# Designing a minibinder against a Gulosibacter dehydratase

The target was a putative pterin-4-alpha-carbinolamine dehydratase from Gulosibacter.

Target sequence: MARISTEEAQRAVPNWRVGEDGLEVDLKAKDFREAFDFLTKIAELAEAQQHHPDFNVRYNRIWLRVMSHDIQGLSDRDIRFAQAAETVIEESGLERS

Starting binder: DPDERGVGEPSREPLPPVPNGFRMRIEMNPEASAERRRAFAEHARRFLRRIARLVRRRAERGEARRFERDARRAVRRLAEGEPTVPAAGVPRR

A model of the two together, with the target as the first chain:
Amino acid sequence: MARISTEEAQRAVPNWRVGEDGLEVDLKAKDFREAFDFLTKIAELAEAQQHHPDFNVRYNRIWLRVMSHDIQGLSDRDIRFAQAAETVIEESGLERS
Amino acid sequence: DPDERGVGEPSREPLPPVPNGFRMRIEMNPEASAERRRAFAEHARRFLRRIARLVRRRAERGEARRFERDARRAVRRLAEGEPTVPAAGVPRR
């Protein structure tokens, strides 16, 4: 697992907020049903990749963050997760907030 | 959604470390109608049951049962109007 710079990460996931403490997105669903449907797909993705994000949901609003806790930074696994999650975001039609 | 008024941003307070597991927080909108709060809790329950099913395929029985207990407690607290309910994650094996 290789450490990834914030600059490299930003190039790889341009629609995500990149920091030393993770790759983040803030999303808004139409309603909370849609928010939970999205998070179910994210959970399935996390199980498939064996790489798990942090997520908090408040009603219809979602904060999602992925990072590599074992190296306290960003890795190629974070990028792979975020790219796959980006596809789920696009398919779900959630708004970036 | 007409109950969207007053919805703030999700809390970002740190959760205890759970290596290779889900760290999550589920928060009610306290300004939503009682009907909407009840519906939210029901959807949260279904979601947590789905997560438990996913985790059960890889976790030890004791860990899966612990997650299920924590999930049931979390849903009960949401239904009683608690504004924030941390849900425990279950690590990957």
């Amino acid at each position: 697992m290789a450490r990834i710079s914030t600059e490299e990460a930003q190039r790889a996931v341009p629609n995500w907020r990149v920091g030393e403490d993770g790759l983040e997105v803030d999303l808004k669903a139409k309603d909370f049903r849609e928010a939970f449907d999205f998070l179910t797909k994210i959970a399935e993705l996390a199980e498939a990749q064996q790489h798990h994000p942090d997520f908090n949901v408040r009603y219809n609003r979602i904060w999602l963050r992925v990072m590599s806790h074992d190296i306290q930074g960003l890795s190629d696994r974070d990028i792979r997760f975020a790219q796959a999650a980006e596809t789920v975001i696009e398919e779900s039609g959630l708004e970036r907030s | 959604d007409p109950d969207e008024r007053g919805v703030g941003e999700p809390s970002r307070e740190p959760l205890p470390p759970v290596p290779n597991g889900f760290r999550m927080r589920i928060e009610m909108n306290p300004e939503a109608s009682a009907e909407r709060r009840r519906a939210f809790a029901e959807h949260a329950r279904r979601f947590l049951r789905r997560i438990a099913r996913l985790v059960r395929r890889r976790a030890e029985r004791g860990e899966a049962r612990r997650f299920e207990r924590d999930a049931r407690r979390a849903v009960r607290r949401l239904a009683e109007g608690e504004p924030t309910v941390p849900a425990a994650g279950v690590p990957r094996r």

All structures and effects described here are computed predictions, and none has been confirmed by experiment.

## The binder's strand and helix

The first design combined F22W and M24F in the binder's first strand with F47L and L54F in its first helix. Phe22, Met24 and Phe47 all touched the target's Phe55, while Leu54 lay against its Ala43, Glu44 and Glu47. The set was predicted to boost binding and became the parent sequence. The new side chains kept nearly the same partners, and the binder's Arg57 gained a salt bridge to target Glu47. Larger aromatics may have filled this surface better, though no mutation can be credited alone.

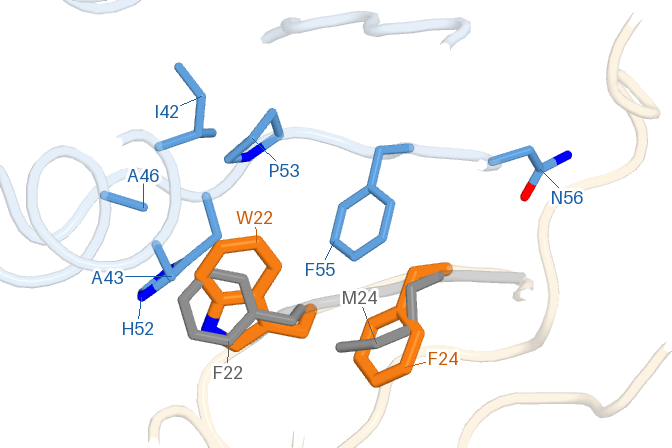
F22W and M24F near target Ala43, Ala46, His52 and Phe55, with old side chains gray, new ones orange and target residues blue. Here and below, any dashes link polar atoms that lie close in one sampled model; the discussion ignores those that don't recur across predictions.

Next came G8V, N20R, W22Y and H43A. Gly8 had little contact, Asn20 made a backbone hydrogen bond with target His52, Trp22 covered the patch around target Ala43, and His43 met target Phe32, Arg33 and Phe36. This was a poorer predicted binder. Tyr22 left the patch, the hydrogen bond vanished and Ala43 in the binder no longer reached Arg33, suggesting that too much packing had been given up.

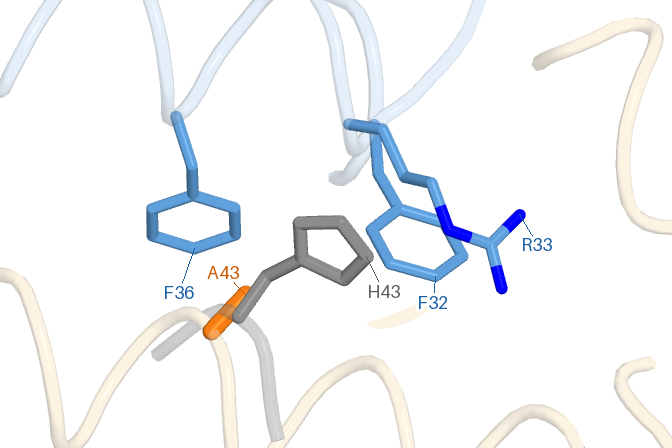
H43A beside target Phe32, Arg33 and Phe36.

## The opening loop and the strand pairing

V7A shortened a loop residue touching target Tyr59 and Arg61, while E60P and G89R changed positions away from the interface. Predicted binding was essentially unchanged, and the parent stayed. Ala7 still met Tyr59 and made a backbone hydrogen bond with target Arg58, so valine's extra bulk seemed dispensable.

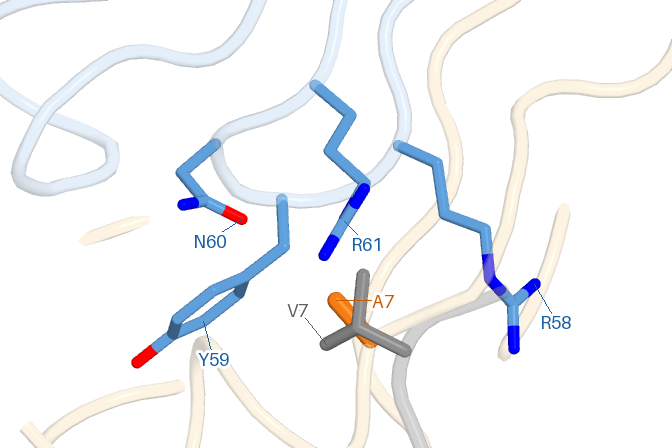
V7A near target Arg58, Tyr59 and Arg61.

Another design carried R12Y, F24Y and A44M. Arg12 formed salt bridges with target Glu24 and Asp26 and rested on Trp63; Phe24 touched target Phe55, and Ala44 target Phe36. The predicted effect was strongly negative, with no reliable binding position. Lost charge pairing, a hydroxyl in a greasy spot or crowding at Phe36 could each have contributed.

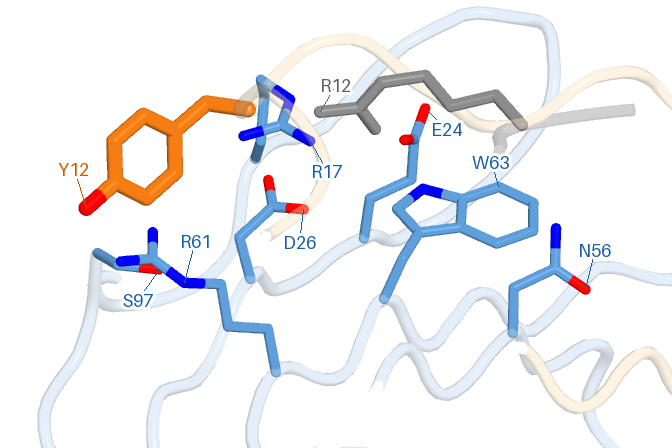
R12Y near target Glu24, Asp26 and Trp63, with the variant laid over the parent's pose.

D3N and V7A altered loop residues touching target Tyr59. With them came R25H, where the binder's backbone paired with target Phe55 and Val57, and R58Y, at an arginine bonded to target Glu47 and Gln50. Predicted binding held about level, so the parent was retained. The binder shifted, but His25 preserved the pairing, which uses backbone atoms, and Tyr58 still touched Gln50. That may explain the tolerance.

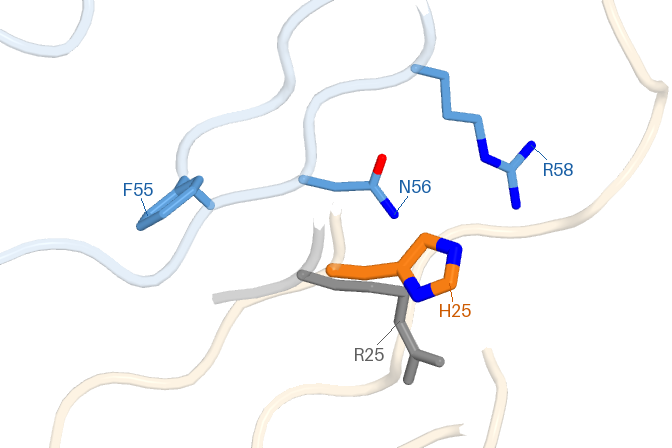
R25H beside target Phe55, Asn56 and Arg58.

N20S, E27D and L47Y followed. Asn20 was bonded to target His52, Glu27 paired with the target's strand and formed a salt bridge to its Arg58, and Leu47 sat among target Phe36, Leu39, Thr40 and Phe55. Together they were predicted to weaken binding severely, and no dependable complex emerged. Tyrosine's hydroxyl may have suited that largely nonpolar pocket poorly, and aspartate has less reach than glutamate.

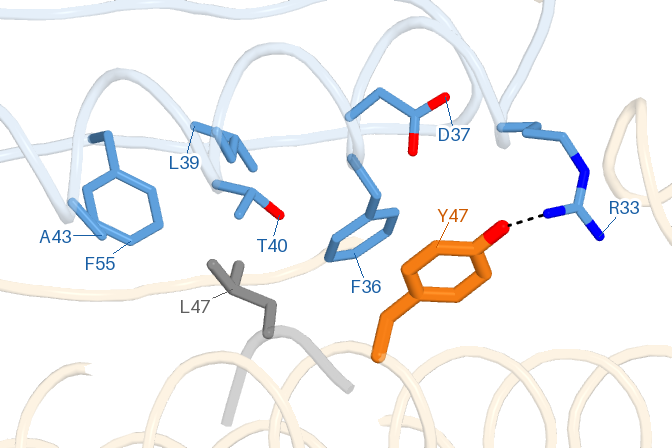
L47Y among target Phe36, Leu39, Thr40 and Phe55.

The next design joined E4P, R23L, F40I and R58S. Glu4 only grazed the target, Arg23 lay against target Asp54, Phe40 met target Phe32, Phe36 and Tyr59, and the binder's Arg58 held target Glu47 and Gln50. It was a much poorer predicted binder. Leu23 and Ile40 kept their packing partners, but Ser58 made no lasting contact, and binder Met28 and Asn29 left Tyr59. Smaller side chains plausibly loosened both ends of the helix.

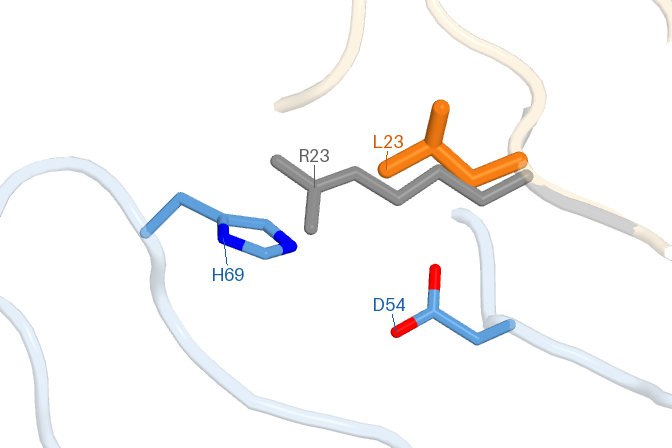
R23L near target Asp54 and His69.

D3W, R23W and H43T replaced residues touching, respectively, the target's Tyr59, its Asp54 and its Phe32–Arg33–Phe36 patch. These were predicted to diminish binding. Trp3 still met Tyr59, but Trp23 lost Asp54, and Thr43, like alanine before it, missed Arg33. Arginine probably suited the acidic neighbor better than a bulky ring did.

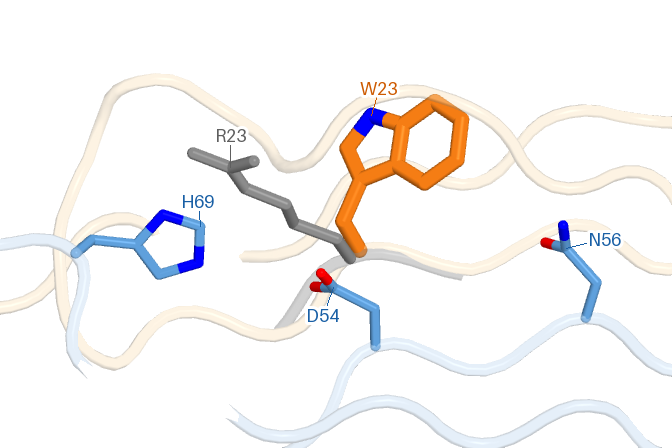
R23W near target Asp54, Asn56 and His69.

## The face of the target's helix

P14Q changed a proline that brushed target Arg65, N29Q a residue on target Tyr59, and F54K the ring lying across target Ala43, Glu44 and Glu47. Predicted binding weakened sharply. Gln29 kept its contact, but Lys54 reached only Glu47, and binder Arg57 lost its salt bridge. Despite the nearby acids, broad packing appeared to matter more at position 54 than positive charge.

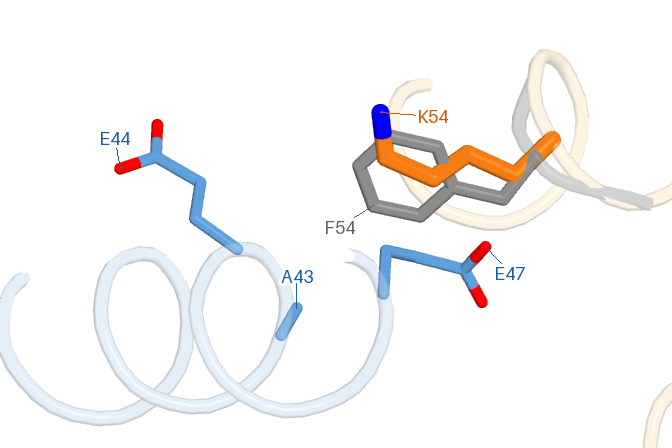
F54K beside target Ala43, Glu44 and Glu47.

E4T, I26E, H43F and A44Y were tried together. Glu4 was peripheral, Ile26 touched target Val57, and binder His43 and Ala44 both met target Phe36. The predicted effect was heavily negative, and the binder could not be placed reliably. Likely causes included a charge on the hydrophobic face of the strand and a large ring where alanine had fitted.

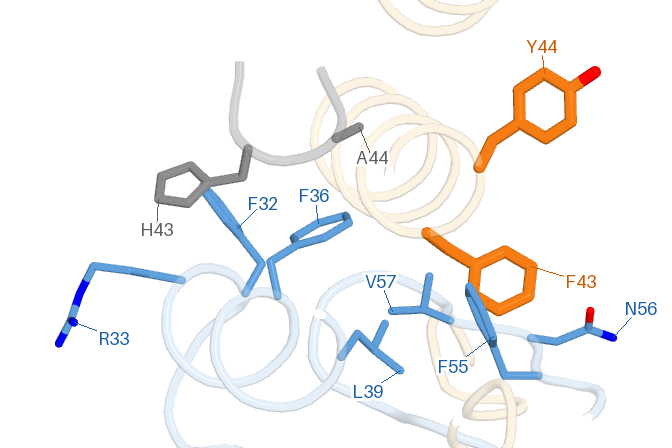
H43F and A44Y near target Phe32, Arg33 and Phe36, with the variant laid over the parent's pose.

Then came E9Y, E27Y, L47R and R57L. Glu9 skimmed target Arg58, Glu27 formed a salt bridge with it, Leu47 occupied the pocket by target Phe36, and Arg57 paired with target Glu47. This design was predicted to diminish binding greatly and had no trustworthy bound structure. Arginine would be costly to bury in that pocket, and neither replacement at 27 or 57 could form a salt bridge.

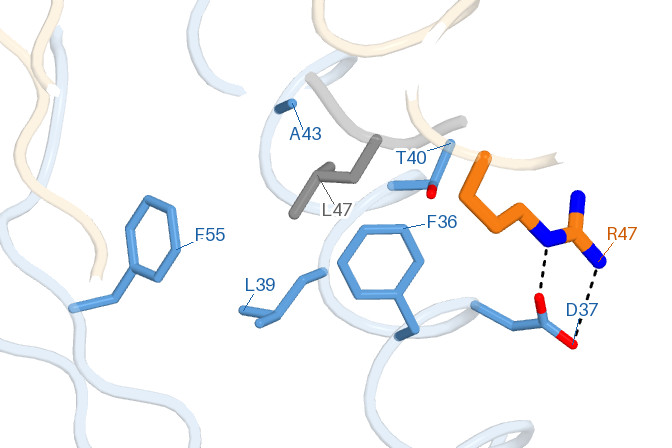
L47R among target Phe36, Leu39, Thr40 and Phe55.

A39D, A44P and R57L all fell in the binder's first helix, at residues contacting target Phe32, Phe36 and Glu47, respectively. The result was a far poorer predicted binder. Asp39 and Leu57 lost their partners, while Pro44 still touched Phe36. Proline may have distorted the helix, and aspartate is a poor match for an aromatic face.

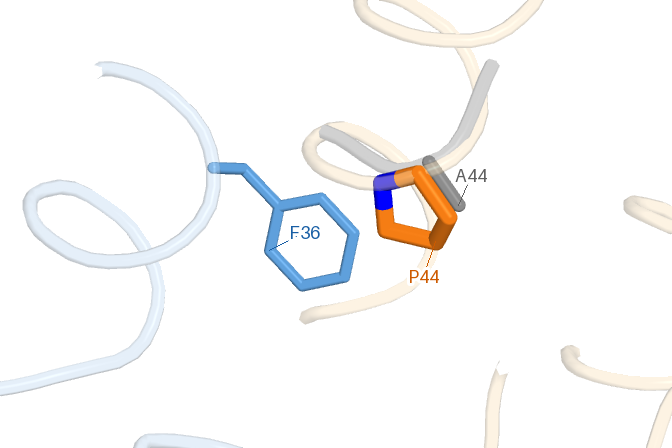
A44P next to target Phe36.

## The margins of the interface

P19G, R61P and P86V changed binder residues with no lasting target contact. The combination was predicted to strengthen binding and became the new parent sequence. Gly19 just brushed target His69, while Pro61 and Val86 stayed clear. Elsewhere, binder Asp1 and Glu4 gained contacts with target Tyr59, although Arg12 lost target Glu24 and Arg23 lost its backbone pairing. The contacts gave no clear explanation; an indirect change in the binder's shape was possible.

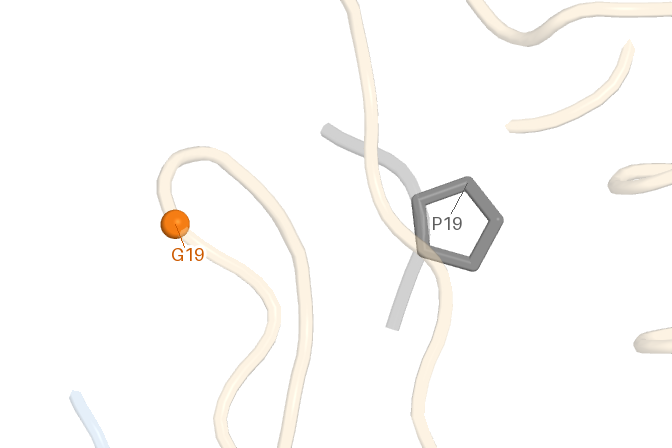
P19G, with the old binder laid over the new pose and no target residue close enough to be drawn.

## The target's strand edge and neighboring surfaces

On this parent, I26K and E27Q were combined with V90I. Ile26 touched target Phe36 and Val57, Glu27 supplied backbone pairing and the salt bridge to target Arg58, and Val90 grazed target His52. The predicted effect was strongly negative, with no credible docked arrangement. As with glutamate earlier, a charge at position 26 probably conflicted with its nonpolar neighbors.

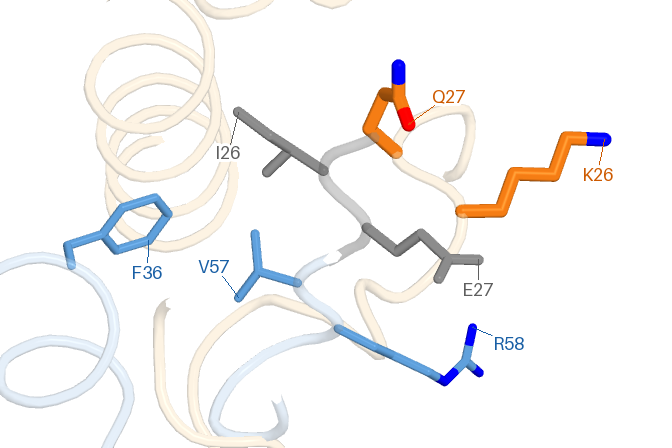
I26K and E27Q near target Phe36, Val57 and Arg58, with the variant laid over the parent's pose.

I26L and E27L revisited those strand positions, alongside R12Y at the arginine touching target Asp26 and Trp63. They were predicted to weaken binding substantially. Tyr12 lost its contacts, Leu26 kept Val57 but missed Phe36, and Leu27 retained backbone pairing without the salt bridge. Pairing alone apparently could not make up for the lost side-chain interactions.

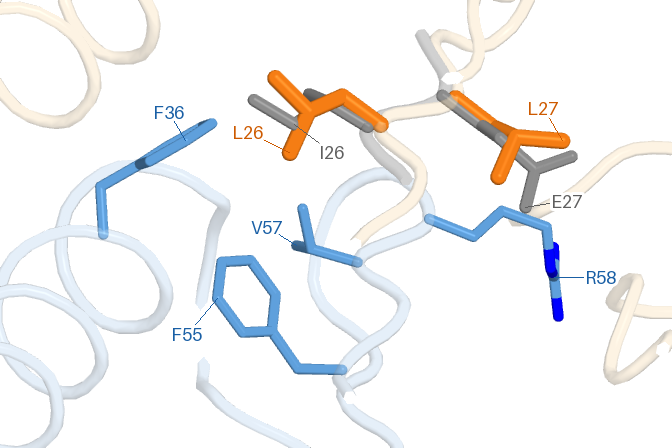
E27L and I26L beside target Phe36, Val57 and Arg58.

E9R, R12K and R57M came next. Glu9 paired with target Arg61 but sat near the like-charged Asp26; Arg12 paired with that aspartate, and Arg57 with target Glu47. The predicted effect was roughly neutral, and the parent stood. Arg9 and Lys12 both formed salt bridges to Asp26, and Lys12 also reached target Glu24 and Trp63. These may have offset the bridges lost at binder positions 9, 27 and 57.

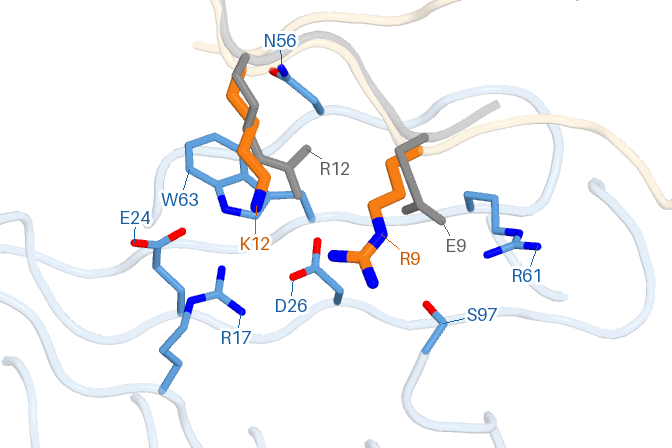
R12K and E9R near target Glu24, Asp26, Arg61 and Trp63.

Another design brought together G21T, F24I and F54Y. Gly21 skimmed target His52, Phe24 met target Phe55, and Phe54 covered target Ala43, Glu44 and Glu47. Predicted binding was greatly diminished. Ile24 and Tyr54 kept the same partners, and Thr21 made only glancing contacts. Binder Arg57 lost its salt bridge, but the previous design had tolerated that, so the contacts left the size of the drop unexplained.

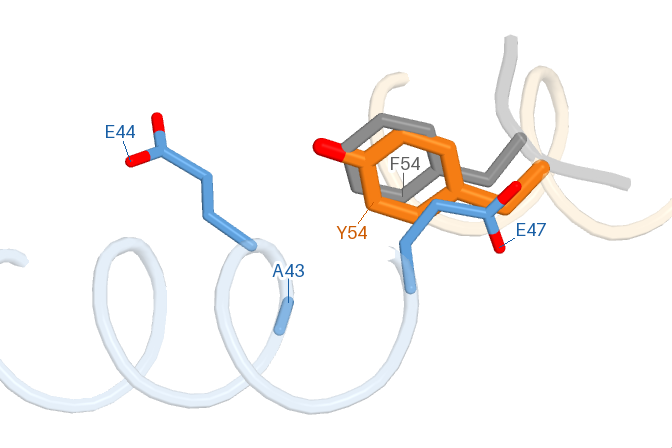
F54Y beside target Ala43, Glu44 and Glu47.

E4D, P10A, L15I and E27P touched several sites. Glu4 contacted target Lys28, Tyr59 and Asn60; Pro10 nestled among target Asn56, Arg58, Arg61, Ile62 and Trp63; Leu15 met target Asp54; and Glu27 paired with the target's strand. This was a much poorer predicted binder, without a convincing bound position. Proline lacks a backbone NH, so Pro27 probably disrupted the pairing, while Ala10 offered less packing surface.

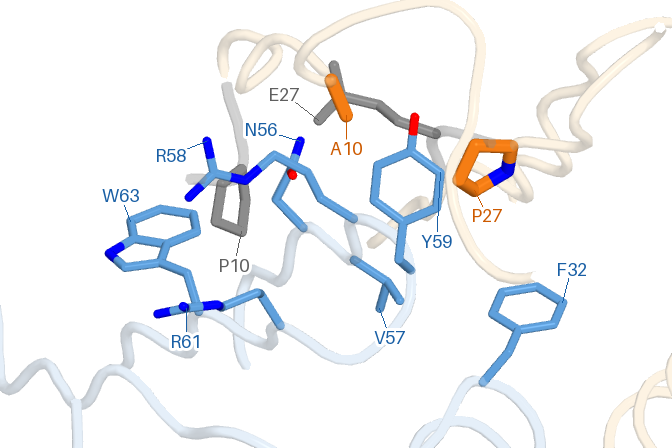
E27P and P10A near target Val57, Arg58, Tyr59 and Trp63.

R12V, A39M and F54N replaced the residues facing target Asp26 and Trp63, target Phe32, and the target's Ala43–Glu47 stretch, respectively. They were predicted to weaken binding considerably. Val12 kept Trp63 but lost the salt bridge, Met39 still met Phe32, and Asn54 touched only Glu47. Losing both the charge at 12 and the ring at 54 was a plausible cause.

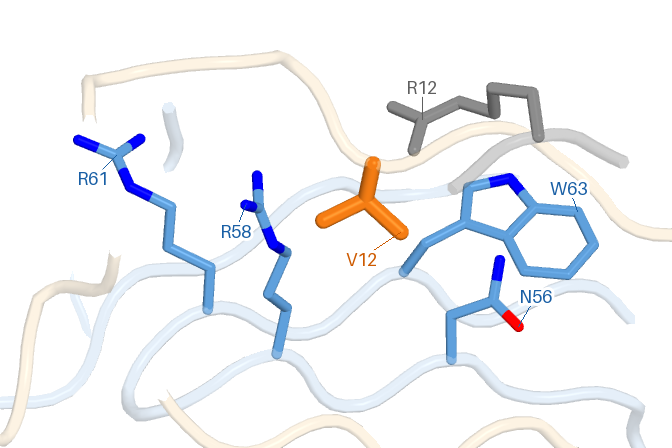
R12V near target Asn56, Arg61 and Trp63, with the old binder laid over the new pose.

## What this target wants from a binder

The best design carried F22W, M24F, F47L and L54F, followed by P19G, R61P and P86V. It was a far better predicted binder than the start, with a confidently modelled interface.

Final sequence: DPDERGVGEPSREPLPPVGNGWRFRIEMNPEASAERRRAFAEHARRLLRRIARFVRRRAEPGEARRFERDARRAVRRLAEGEPTVVAAGVPRR

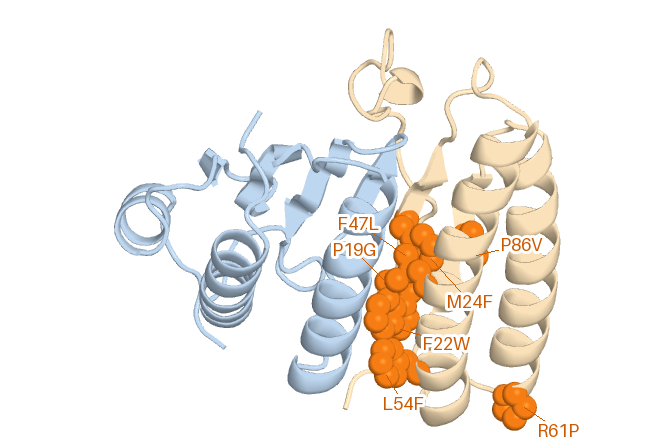
The final complex, with the target pale blue, the binder pale orange and side chains that differ from the start as orange spheres.

Because mutations came in groups, preferences at single positions remain inferences. The predictions favored a binder strand whose residues 25 and 27 paired with the backbone of target Phe55, Val57 and Tyr59. They favored hydrophobic Trp22, Phe24 and Ile26 along that strand, and Glu27 facing target Arg58.

On the binder's helix, they favored Phe40, His43 and small alanines at 39 and 44 against the target's Phe32–Phe36 patch, Leu47 in the adjoining pocket, and Phe54 across target Ala43, Glu44 and Glu47. In the opening loop, the best design kept Pro10 against target Trp63, and either arginine or lysine at 12 served to pair with target Asp26. Binder positions 7, 25 and 57 tolerated some change.

The predictions argued against charges at binder positions 26, 39 and 47, bulk at 44, and proline in the paired strand or the middle of the helix. Every design that removed the positive charge at 12, or replaced Phe24, Glu27 or Phe54, even with a close relative, was a much poorer predicted binder.